The target is small ribosomal subunit protein uS9.

Target sequence: MAPKKHDFVSAIGRRKGAIARVRMSAKPVDTLTVTVNGRDFKDYFNYFDWQNSITGPLTLTGMQNRSITALVNGGGIKAQADAMRLGISRALLLIDAELRATLKKAGYLTRDPRIKERKKPGLKRARRAPQWSKR

Starting binder: DEEREALIYLYEFYKSTLKNLAKQIEKVLKQPPSEENEKIYKILVENYIRFERKLKRVAEKLAQQ

All structures and effects on binding here are computed, and none has been tested by experiment.

Round 1 makes Leu21→Ser and Leu44→Arg, and computed binding goes up sharply. On binder helix 1, Leu21 rests against target Thr61 and Gly62, whereas the smaller serine hydrogen-bonds to the Thr61 backbone. On helix 2, Arg44 keeps leucine's contact with target Leu60. The binder shifts, giving up some helix 2 contacts while its Ala6 and Tyr9 gain contacts among target Ala2, Pro3 and Ala26. The new position may explain the gain, though neither edit can be credited alone. Both are carried forward in the new incumbent.

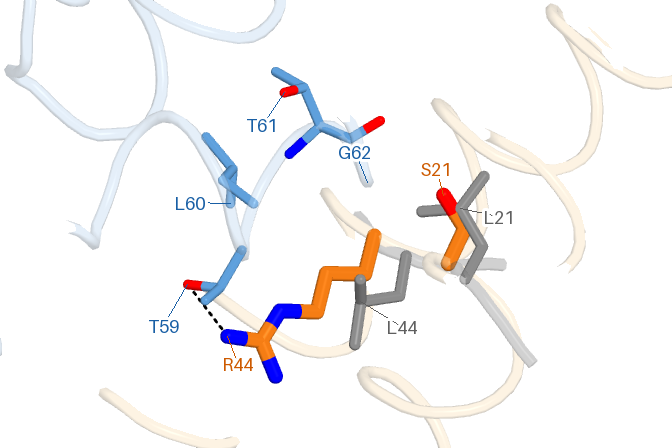
Leu21→Ser and Leu44→Arg beside target Thr59 to Gly62, with old side chains gray, new ones orange and target residues blue. Dashes in these pictures mark polar contacts in a single prediction; the discussion ignores those that don't recur across predictions.

Round 2 tries Ser16→His and Thr17→Ile, giving a far poorer predicted binder. In the incumbent's helix 1, Ser16 grazes target Pro28, Gly62 and Asn65, and Thr17 sits against Gly62. Larger side chains might crowd this close approach, but the variant cannot be placed reliably, so its contacts are unknown.

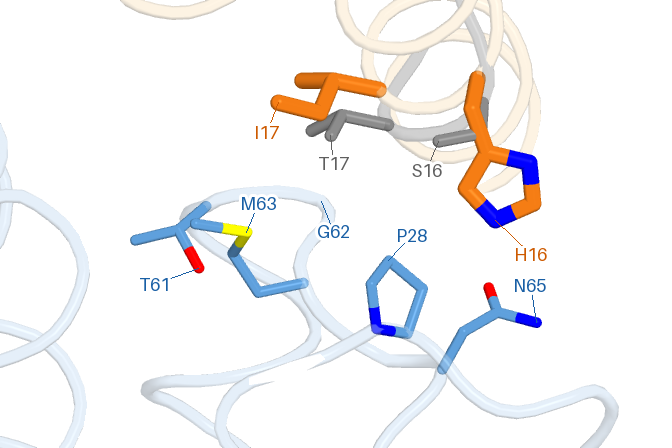
Ser16→His and Thr17→Ile with target Pro28, Gly62 and Asn65.

In round 3, Phe13→Glu, Ser16→Lys and Thr17→Ser are strongly disfavored by the calculation. Binder Phe13 lies against target Met63, Ile95 and Asp96. Glutamate would bring a negative charge to two hydrophobic side chains and an acid, a plausible mismatch. With three edits and no dependable model of the complex, the cause stays open.

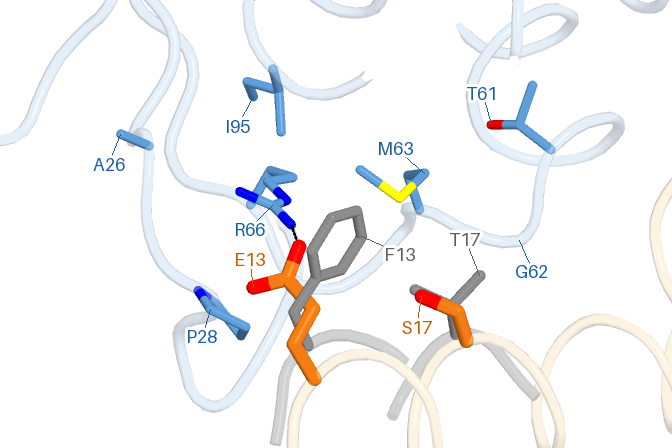
Phe13→Glu and Thr17→Ser with target Gly62, Met63 and Ile95.

Round 4 combines Tyr9→Phe, Ile43→Met and Arg44→Glu, and is predicted to weaken binding greatly. The incumbent's Tyr9 hydrogen-bonds to the backbone of target Ala26, while its Ile43 and Arg44 both meet target Leu60. Phenylalanine lacks the hydroxyl for that bond, which may contribute, but the variant's placement is too uncertain to tell.

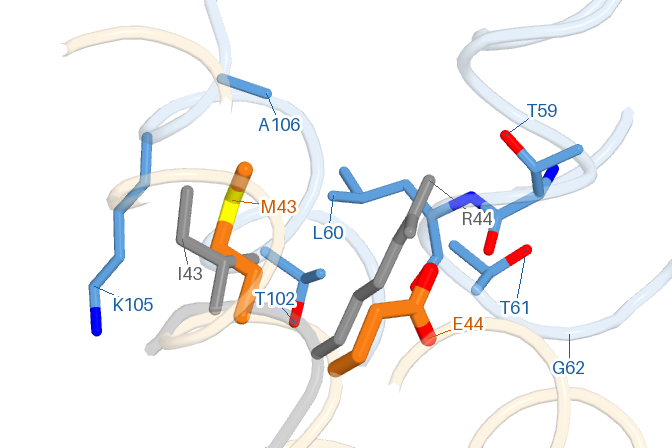
Ile43→Met and Arg44→Glu, overlaid on the incumbent's pose, with target Leu60, Lys105 and Ala106.

With Arg50→Asn and Lys54→Glu in round 5, computed binding goes down steeply. Both original helix 2 residues form salt bridges with target Asp96, and Lys54 also pairs with target Glu98. No trustworthy pose emerges, but removing two positive charges and adding a negative one probably suits this acidic patch poorly.

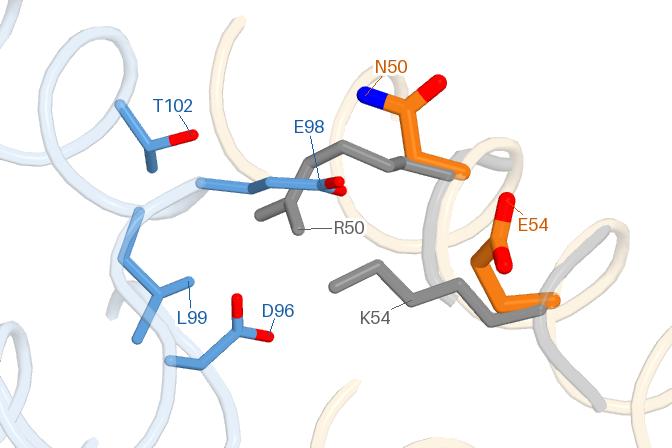
Arg50→Asn and Lys54→Glu, overlaid on the incumbent's pose, with target Asp96 and Glu98.

Round 6 introduces Glu36→Tyr and Arg50→Val, which are predicted to be very damaging. Binder position 36 makes no lasting contact in either form. Val50 only brushes target Glu98 and cannot replace arginine's salt bridge to Asp96, and binder Ser21 loses its hydrogen bond. The short, uncharged valine is the likelier cause, although the tyrosine is not ruled out.

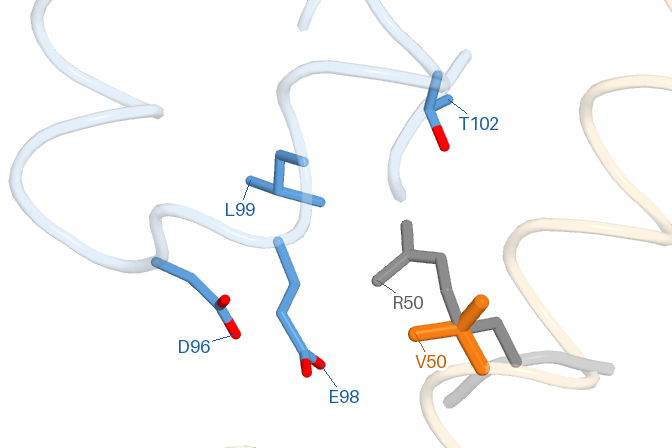
Arg50→Val with target Asp96, Glu98, Leu99 and Thr102.

Glu46→Arg and Phe51→Glu, in round 7, yield a much poorer predicted binder. In the incumbent, Glu46 pairs with target Lys105 and Phe51 leans on target Leu99. The variant has no reliable placement, but chemistry suggests two problems: arginine would face a like charge, and glutamate would face a hydrophobic side chain.

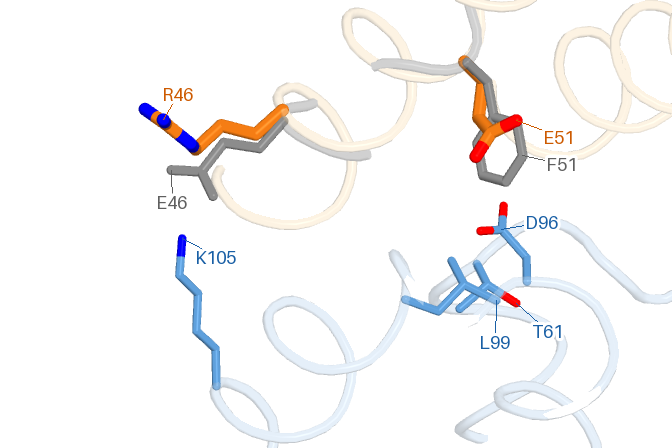
Glu46→Arg and Phe51→Glu, overlaid on the incumbent's pose, with target Leu99 and Lys105.

Round 8 makes Ala6→Tyr, Lys27→Ile and Ile43→Leu, a set predicted to strengthen binding. Tyr6 touches target Met1 and Ala2 as alanine does, perhaps covering them more fully with its ring. Binder position 27 has no stable contact before or after. Leu43 keeps target Lys105 and Ala106 but lets go of Leu60, and binder Ser21 loses its hydrogen bond. These contacts do not clearly explain the gain. All three edits pass into the incumbent.

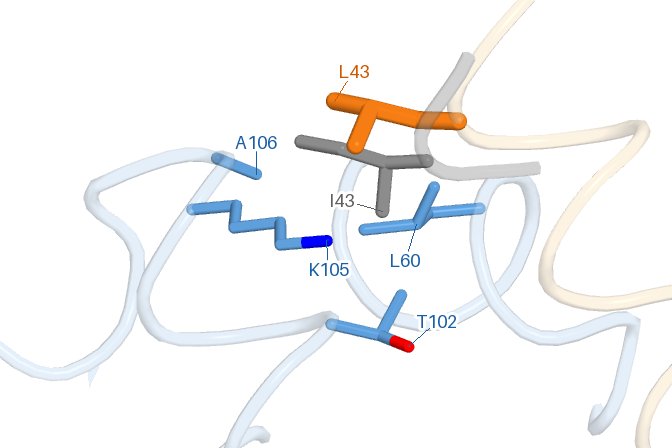
Ile43→Leu with target Leu60, Thr102, Lys105 and Ala106.

Round 9 tests Ser21→Leu, Glu36→Arg and Arg50→Met, and computed binding stays about level. Leu21 regains contact with target Thr61 and Gly62, while binder Asn47 loses its hold on Thr61 and Arg36 finds no steady partner. In this incumbent Arg50 only skims the target and has no salt bridge, which may be why methionine, lying against target Glu98, can stand in for it. The edits are not kept.

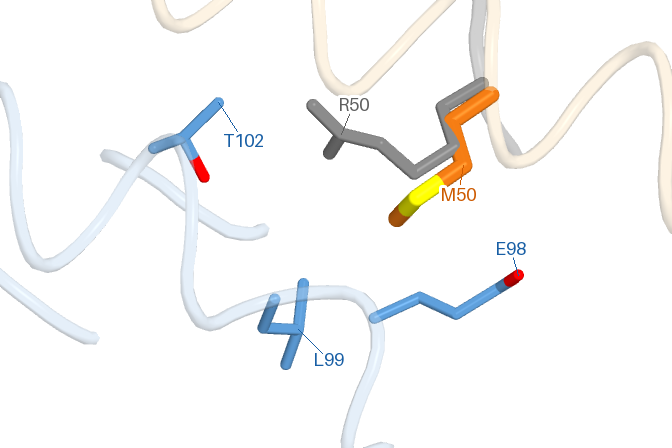
Arg50→Met with target Glu98, Leu99 and Thr102.

In round 10, Lys23→Arg, Glu35→Pro and Lys39→Leu are predicted to be tolerated, without advantage. Binder positions 23 and 35 engage nothing consistently, and position 39 just grazes target Lys105 as either residue. Binder Leu43 picks up target Leu60 to no evident benefit, and the incumbent stands.

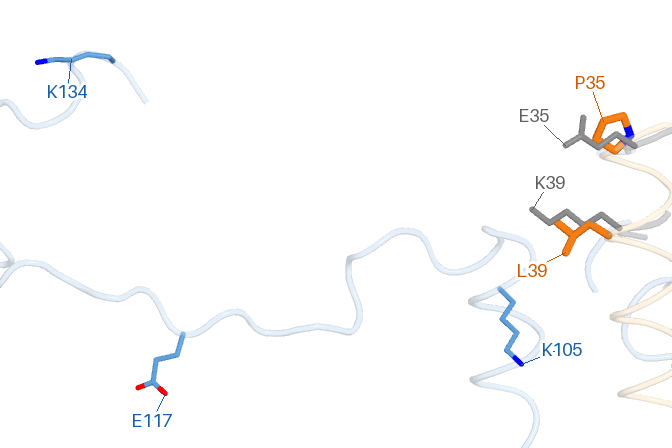
Glu35→Pro and Lys39→Leu with target Lys105, Glu117 and Lys134.

Round 11 pairs Ser16→Met with Lys42→Glu and leaves predicted binding essentially unchanged. Met16 settles against target Pro28 and Asn65, which serine hardly reaches, and Glu42 forms a new salt bridge with target Lys124. The binder also shifts, and its Tyr9 loses the hydrogen bond to target Ala26. Gains and losses may cancel, and neither edit is retained.

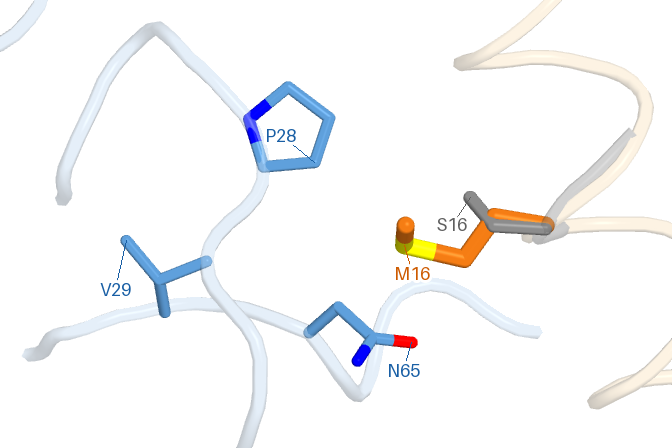
Ser16→Met with target Pro28, Val29 and Asn65, the earlier binder overlaid on the variant's pose.

Round 12 applies Thr17→Ile and Glu36→Arg, and the calculation disfavors them. Ile17 reaches target Met63 as well as Gly62, while Arg36 has no regular contact. Elsewhere, binder Tyr9, Phe13 and Lys54 lose contacts with target Ala26, Ile95 and Glu98, respectively. Since Glu36→Arg also appears in the neutral round 9, the bulkier isoleucine is the likelier cause, perhaps unsettling the wider interface.

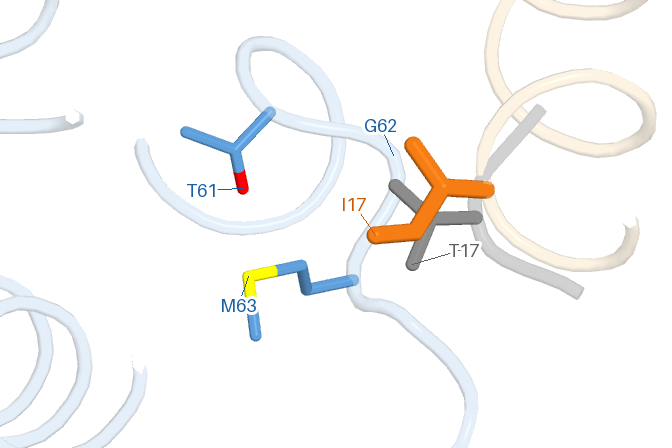
Thr17→Ile with target Thr61, Gly62 and Met63.

Round 13 takes Glu35→Pro and Lys39→Leu on their own, giving a predicted binder about as good as the incumbent. As in round 10, Pro35 has no steady partner, Leu39 skims target Lys105, and binder Leu43 gains target Leu60. The pair is not adopted.

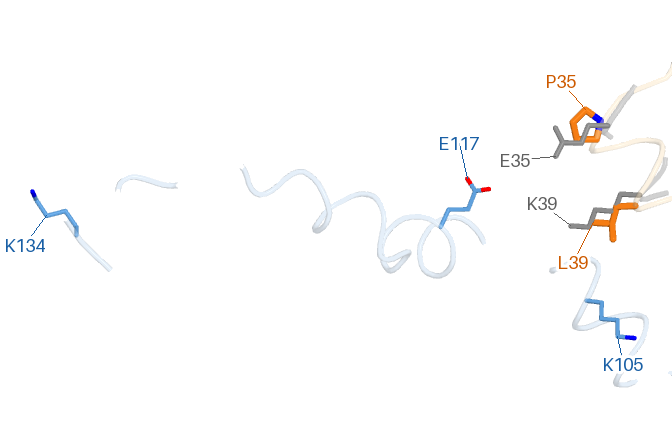
Lys39→Leu and Glu35→Pro with target Lys105, Glu117 and Lys134.

With Glu35→Pro and Glu38→Ile in round 14, computed binding hardly moves, so the incumbent remains. Neither helix 2 position holds on to the target before or after, which probably explains why both negative charges are dispensable.

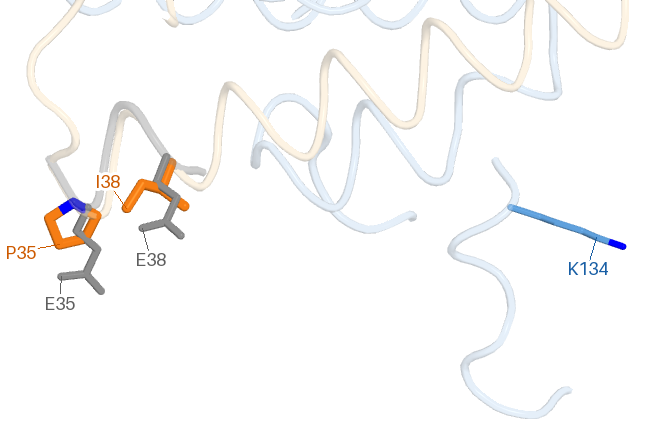
Glu35→Pro and Glu38→Ile with target Lys134.

Round 15 brings Ser16→Asn, Glu35→Pro and Arg50→Met, together predicted to be neutral. The amide of Asn16 hydrogen-bonds to target Asn65, and Met50 lies against target Glu98 and Leu99, both replacing glancing contacts. Pro35 again adds none. Binder Phe51 gains target Met63, but binder Lys54 loses its close fit against Glu98. The changes may offset each other, and the edits are dropped.

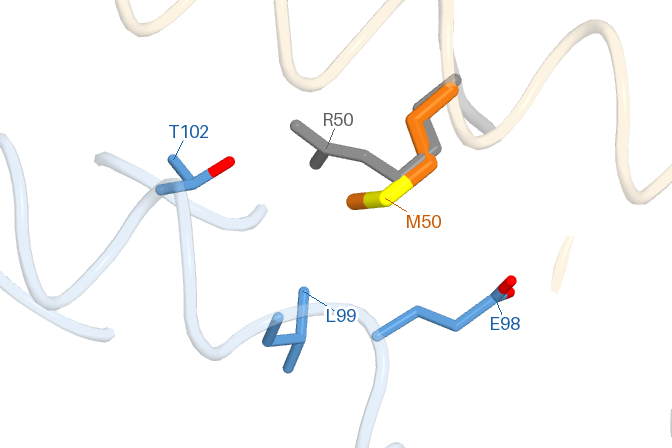
Arg50→Met beside target Glu98, Leu99 and Thr102.

Round 16 makes Ser21→Leu, Gln24→Ser and Glu36→Arg, and computed binding goes down markedly. Gln24, on helix 1, lies along target Thr59 and Gln64, whereas serine only hydrogen-bonds to Gln64. Leu21 again meets target Thr61 and Gly62, Arg36 stays unengaged, and new contacts elsewhere do not compensate. Those two edits are tolerated alongside Arg50→Met in round 9, so suspicion falls on the shorter side chain at position 24, though it is not tested alone.

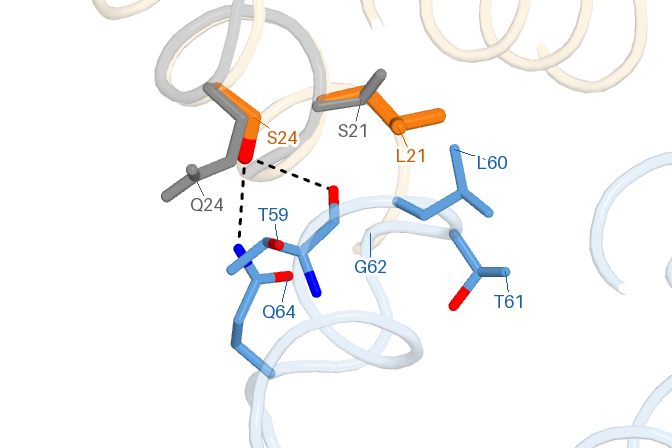
Ser21→Leu and Gln24→Ser with target Thr59, Thr61, Gly62 and Gln64.

The best design overall is the incumbent from round 8, a far better predicted binder than the start, with a confidently modeled interface. It carries Ala6→Tyr, Leu21→Ser, Lys27→Ile, Ile43→Leu and Leu44→Arg.

Final binder: DEEREYLIYLYEFYKSTLKNSAKQIEIVLKQPPSEENEKIYKLRVENYIRFERKLKRVAEKLAQQ

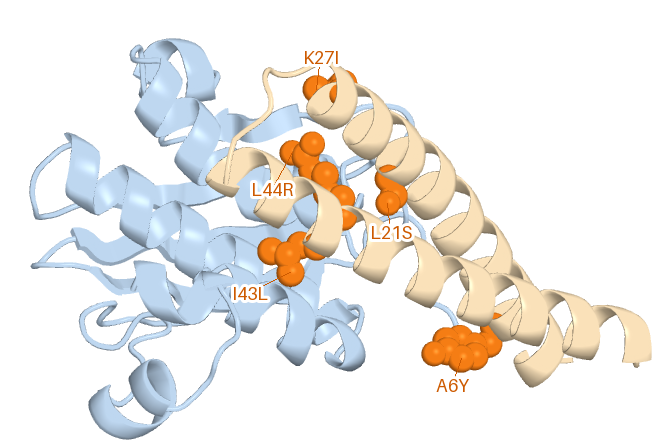
The final complex, with the target pale blue, the binder pale orange and side chains that differ from the start as orange spheres.

Against uS9, the predictions favor a binder that engages with both helices. On helix 1, they favor aromatic residues at 6, 9 and 13: tyrosines against the target's N-terminus, with Tyr9 bonding to the backbone of target Ala26, and phenylalanine on target Met63 and Ile95. Further along, a compact Thr17, a hydrogen-bonding Asn20 and a long, polar Gln24 fit the target stretch from Thr59 to Asn65.

On helix 2, the favored pattern is hydrophobic side chains at 43 and 51, Arg44 against target Leu60, and Asn47 bonding to the nearby target backbone. Charges are complementary, with binder Glu46 facing target Lys105 and binder Lys54 facing target Asp96 and Glu98. Binder positions 23, 35, 38 and 39 accept the substitutions tried, but offer no gain.

Because the edits come in groups, the cautions are inferences: avoid reversing those charges, putting acids at binder positions 13 or 51, enlarging 17, or markedly shortening 24 or 50. An added local contact is not enough to raise predicted binding, especially when established ones are lost elsewhere.